Researcher: Which surface of the target does this nanobody cover?

Modeller: A mostly helical face of a DUF86 domain-containing protein from Bacillota, along with neighbouring loops. It mixes hydrophobic side chains with polar and charged ones. The structures, and whether each swap helps or hurts binding, are computed predictions that no measurement has checked.

Researcher: The target sequence is: MVKREIVISRIDKLNEYINILKSVKKYDKKKYIDDPLIYGSSERFLHLSIECVLDIGNHVISDMRYRKPENDKDIFLVLYENKIINEKLKNNLCNMAGFRNILVYDYMKLDRGLVYDTINNNLKDIEAFVKIIVEYI

The starting nanobody is: EVQLVESGGGLVQPGGSLTLSCAASGSTSNILIMAWYRQAPGKKRELVAGIHNDGVTDYMDSVKGRFTISRDNAKNSVYLQMNSLRAEDTAVYYCAALGYIGGELPTYWGQGTLVTVSS

Modelled complex:
Amino acid sequence: MVKREIVISRIDKLNEYINILKSVKKYDKKKYIDDPLIYGSSERFLHLSIECVLDIGNHVISDMRYRKPENDKDIFLVLYENKIINEKLKNNLCNMAGFRNILVYDYMKLDRGLVYDTINNNLKDIEAFVKIIVEYI
Amino acid sequence: EVQLVESGGGLVQPGGSLTLSCAASGSTSNILIMAWYRQAPGKKRELVAGIHNDGVTDYMDSVKGRFTISRDNAKNSVYLQMNSLRAEDTAVYYCAALGYIGGELPTYWGQGTLVTVSS
């Protein structure tokens, strides 16, 4: 049994971040890339969203006493092994965990077009993850 | 519904220091990020530094190590400490904020404060 209060609190934060990121979809790609307030805020909230997903995954794994993950991507492999998420969602969430490291490391080298594409195409993977976790708590 | 008022601009010699202030009023709880931009005559407005509501900061390369952005949440104010000023830092400095209201991301601007770096 997963500790509901901790996971619910993190889901509430994650939904807040996702809702802000959904507002970014109203901008076309050119306007996004040209506006440092928009892409700076978007990069921050995407990073925080991915952190929430990782934290939620760790809590579920710990509370269910699954195999201890060796790294952040392994969190999703453990969830997949225990049939919490399917292979497609595992692969997409693993890619996002790798993307989080790029978001933190070097602002000046960050491909803002790629960040925009991730926001527009991959928020649904985070939402699918949340939906699945809510069923287990 | 957010108003931004800059202060602290002026004339300073090369190598000198100056602190800019930006006071925010109105619906300030919805602000995601506050930032300083600058615009020199005949040049494009450029981001100088930004601070997110959780305290994370960003800087343009040419000011890293010389400028520091900070925030006082109790006063709804953001500051730009500018050290080791150079002639190329001469510009009108604008405070800006990005809000989040009703699914929209409005940008708010101040009127600007002039910084002149000259002998």

Numbering is sequential along each chain, with no antibody scheme. What does the swap D58N do?

Modeller: The binder's D58, in CDR2, has no stable contact with the target. The swap is predicted to strengthen binding and is carried forward. N58 rests against target Y107, where a neutral amide may suit the aromatic ring better than a charge does.

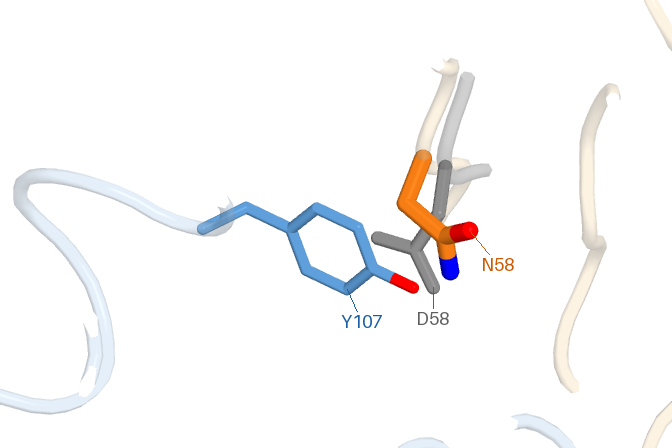
D58N beside target Y107, with the old side chain gray, the new one orange and target residues blue. These views use one predicted model apiece and draw its polar contacts as dashes; the discussion ignores those that don't recur across predictions.

Researcher: What about D54Y/Y100R?

Modeller: In CDR2, D54 forms a salt bridge with target R44. In CDR3, Y100 lies against target I20 and hydrogen bonds to the backbone of target N19. The pair is predicted to weaken binding greatly and is dropped. The variant cannot be placed reliably, so its contacts are unknown. Losing either the charge pairing or the aromatic packing could be responsible.

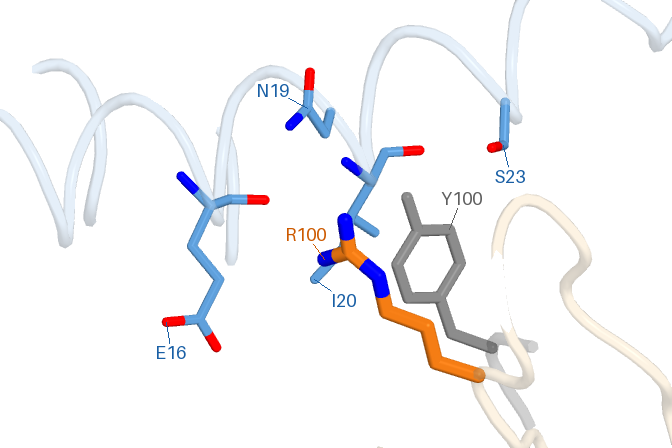
Y100R laid onto the earlier design's pose, with target E16, N19, I20 and S23.

Researcher: And I33L/Y59V?

Modeller: I33 in CDR1 touches target L37, while Y59 in CDR2 grazes target Y107 and M108. Together the swaps are predicted to strengthen binding, so both join the best design so far. L33 still meets L37, V59 has no lasting contact, and the binder's M60 now settles against Y107. The packing may fit better, but neither swap can be credited alone.

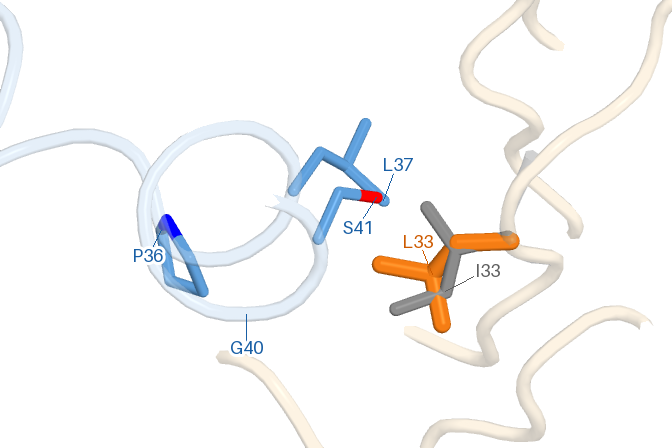
I33L with target P36, L37, G40 and S41.

Researcher: How does H52I/V56T fare?

Modeller: Both CDR2 residues lean on target R44, and H52 also meets target G40. This trial is predicted to weaken binding sharply and is set aside. The binder shifts: I52 meets target F45, and T56 only brushes R44. Binder D54 trades R44 for target K13, binder L33 moves from target L37 to S41, and binder L47 leaves target P36, whose backbone gains a hydrogen bond from binder Y37. The new contacts apparently cannot make up for the disturbed arrangement around R44.

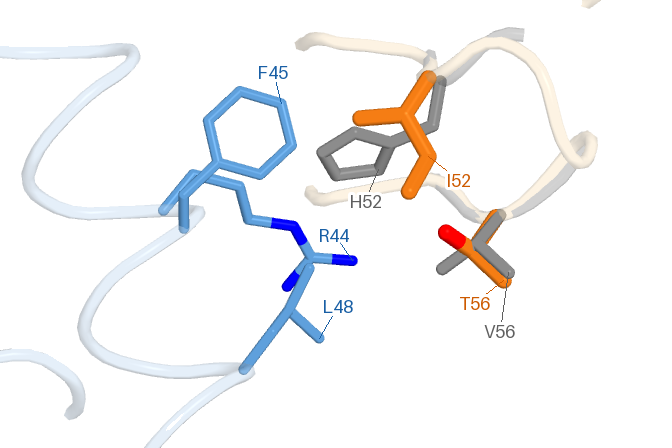
H52I/V56T with target R44, F45 and L48, the old binder laid onto the new pose.

Researcher: What happens with N53F?

Modeller: N53 in CDR2 only just reaches target F45. Phenylalanine here is predicted to strengthen binding, and it stays. F53 nestles against target F45 and L48, probably burying hydrophobic surface that the small polar amide leaves exposed.

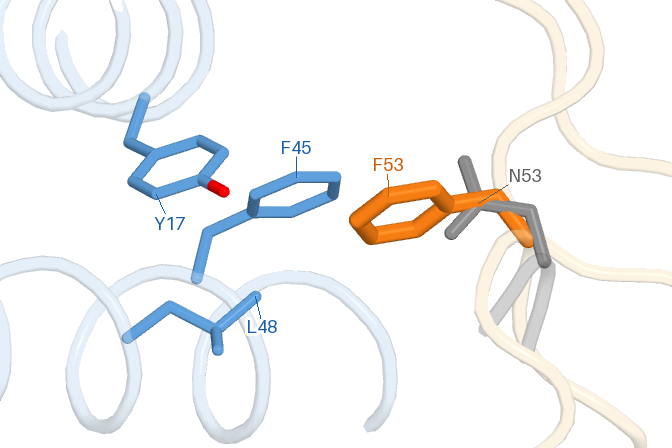
N53F with target Y17, F45 and L48.

Researcher: And N58D/G99A?

Modeller: In the best design so far, N58 merely skims target Y107, and G99 in CDR3 has no consistent partner. Predicted binding is about the same, so neither swap is kept. D58 lies against Y107, while A99 gains no stable contact. Restoring aspartate has no evident cost here, so the earlier benefit of asparagine may depend on its surroundings, or G99A may offset a loss.

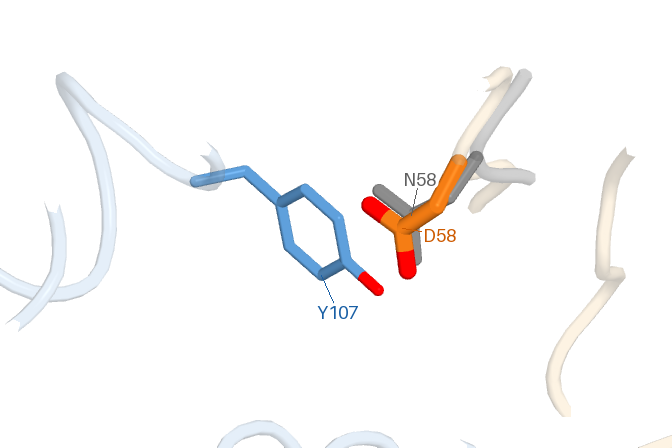
N58D beside target Y107.

Researcher: What does L105R do?

Modeller: L105 in CDR3 sits among target S23, V24, Y27 and I38, and its backbone hydrogen bonds to Y27. The swap is predicted to weaken binding, so leucine remains. R105 still touches I38 and hydrogen bonds to target S23, S41 and S42 and the backbones of I20 and I38. Binder E104 gains packing against target K26, but binder G103 loses its bond to S23. The added bonds may not repay the cost of putting a charge in a partly hydrophobic site.

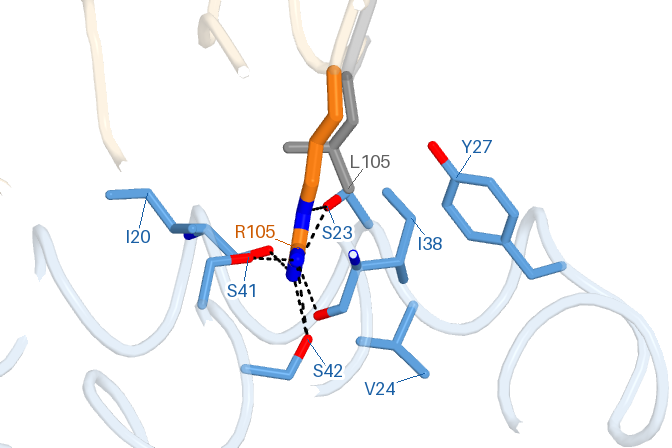
L105R with target I20, S23, V24, Y27, I38, S41 and S42.

Researcher: How about F53L/L98D?

Modeller: F53 covers target F45 and L48, and L98 in CDR3 covers target L37 and I38. The combination is predicted to weaken binding severely and is discarded. No trustworthy pose emerges. A carboxylate facing two hydrophobic side chains is a plausible cause, though losing the ring at 53 could also matter.

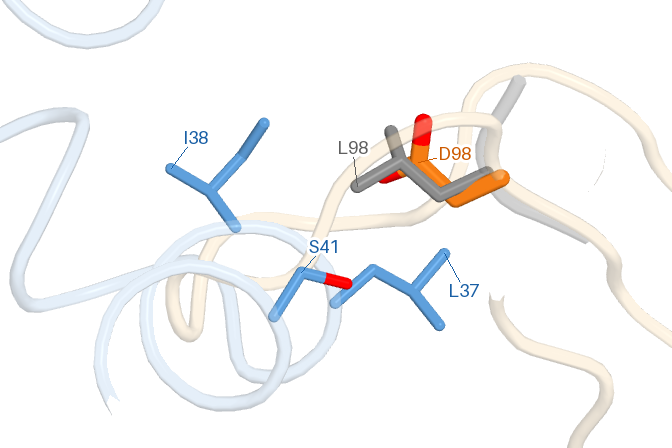
L98D laid onto the earlier design's pose, with target L37, I38 and S41.

Researcher: And G103R?

Modeller: G103 in CDR3 hydrogen bonds through its backbone to target S23 and K26. Arginine leaves predicted binding essentially unchanged and is not adopted. Both bonds persist, which makes sense because neither needs a side chain from the binder.

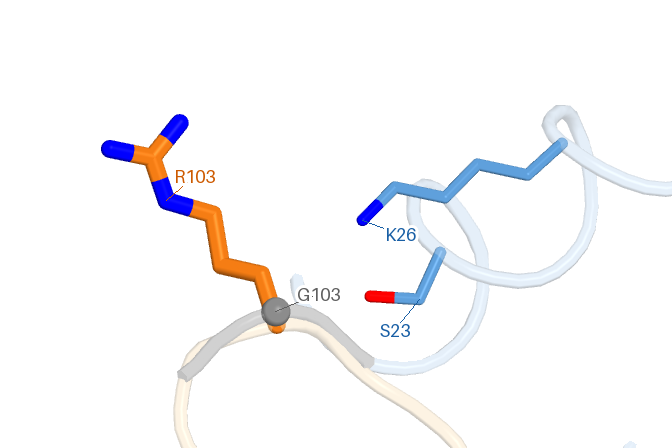
G103R with target S23 and K26.

Researcher: What about G103A?

Modeller: It replaces the same glycine, bonded to target S23 and K26. Alanine is predicted to weaken binding, so glycine stays. Both bonds again survive, and the contacts do not explain the result. A simple need for glycine's flexibility would not fit, since arginine is tolerated.

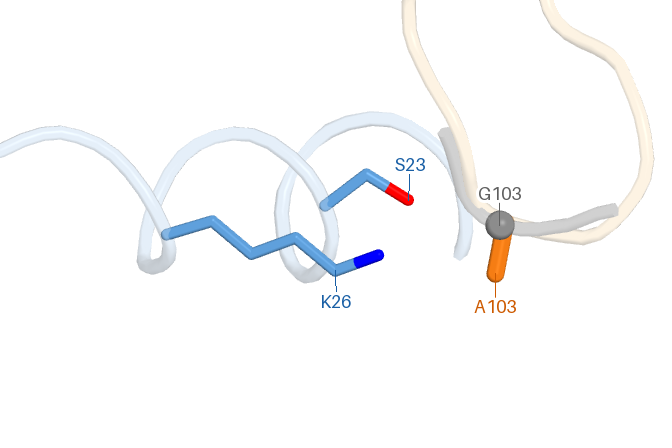
G103A with target S23 and K26.

Researcher: What comes of Y100W/L105H?

Modeller: Y100 engages target N19 and I20, and L105 occupies the site lined by target S23, V24, Y27 and I38. These swaps are predicted to weaken binding and are left behind. W100 lies across N19, I20 and S23 without the bond to N19's backbone. H105 bonds to S23 and touches Y27 and I38, but loses V24 and the backbone bond to Y27. Binder L33 gains target S41, while binder G103 loses its bond to S23. The missing hydrogen bonds may contribute, but the trial cannot separate the two swaps.

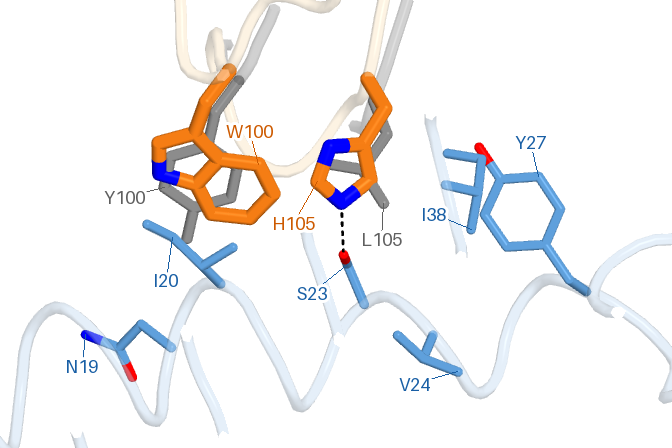
Y100W/L105H with target N19, I20, S23, V24, Y27 and I38.

Researcher: And A97S?

Modeller: A97 in CDR3 makes glancing contact with target L37. Predicted binding hardly moves, and alanine is retained. S97 touches L37 just as lightly, suggesting a peripheral position. Binder L105 loses its backbone bond to target Y27 with no apparent penalty.

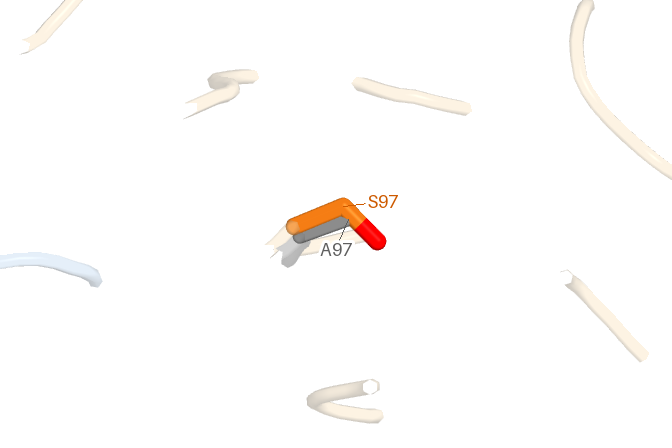
A97S, with no target residue near enough to be drawn.

Researcher: How does L32H/L98D turn out?

Modeller: L32 in CDR1 rests against target I20 and F45, and L98 against target L37 and I38. This pair is predicted to weaken binding drastically and is not kept. Its pose is too uncertain to read. Both swaps put polar groups where leucines met hydrophobic surface. L98D appears in two large predicted losses, which makes it a suspect, but it is never tried alone.

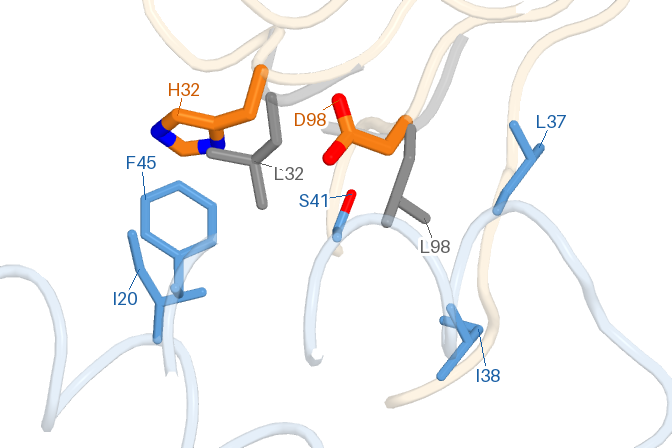
L32H/L98D laid onto the earlier design's pose, with target I20, L37, I38, S41 and F45.

Researcher: What does V56G do?

Modeller: V56 presses against target R44. This single swap is predicted to weaken binding greatly, so valine stays. G56 holds no stable contact. Valine probably supports the hydrocarbon stretch of the arginine, and glycine may also loosen CDR2.

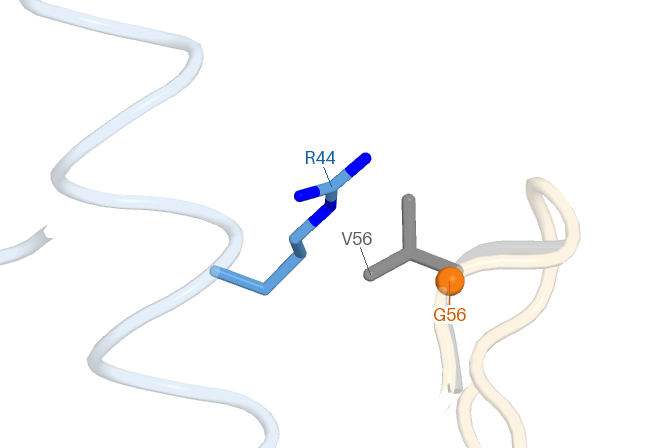
V56G beside target R44.

Researcher: And L105Q?

Modeller: L105 again starts among target S23, V24, Y27 and I38. With glutamine, predicted binding is roughly level, and the best design so far stands. Q105 keeps the backbone bond to Y27 and bonds to S23 and the backbone of target I20. Binder L33 and E104 gain packing against target S41 and K26 respectively, while binder G103 loses its bond to S23. Hydrogen bonds from a neutral side chain seem able to stand in for leucine's packing.

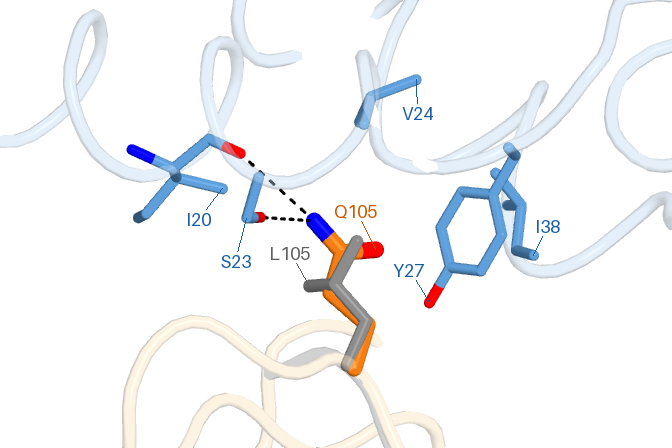
L105Q with target I20, S23, V24, Y27 and I38.

Researcher: Which design ranks highest overall?

Modeller: The one carrying I33L/N53F/D58N/Y59V. Together these swaps are predicted to strengthen binding greatly over the start, and the interface is modelled with confidence.

Its sequence is: EVQLVESGGGLVQPGGSLTLSCAASGSTSNILLMAWYRQAPGKKRELVAGIHFDGVTNVMDSVKGRFTISRDNAKNSVYLQMNSLRAEDTAVYYCAALGYIGGELPTYWGQGTLVTVSS

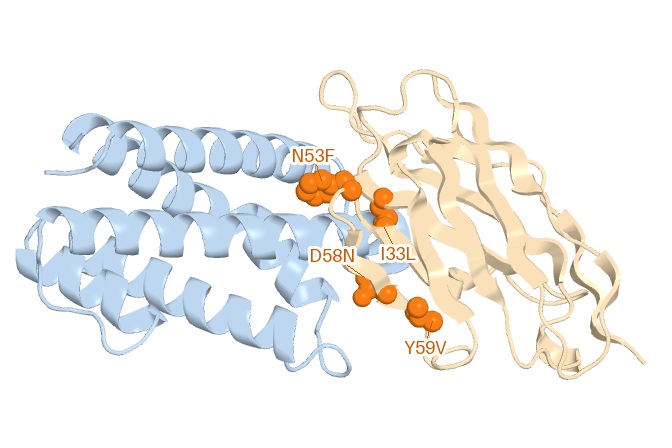
The whole final complex, with the target pale blue, the binder pale orange and side chains that differ from the start as orange spheres.

Researcher: What does this target want from a binder?

Modeller: The predictions favor hydrophobic cover on its helices. Binder L32 meets target I20 and F45, and an aromatic ring at binder position 53 covers F45 and L48. Binder L33, Y37, L47, L98 and T107 gather around target P36, L37 and I38. At target R44, they favor keeping binder H52, the acidic D54 and especially V56, whose contribution a single swap isolates.

In CDR3, they favor keeping Y100 against target N19 and I20, the G103 backbone bonded to target S23 and K26, and the acidic E104 paired with K26. Binder position 105 accepts leucine or glutamine, and 103 accepts glycine or arginine.

They argue against glycine at 56, alanine at 103 and arginine at 105. Less certainly, because those swaps come in pairs, they also disfavor polar or charged replacements for the leucines at 32 and 98.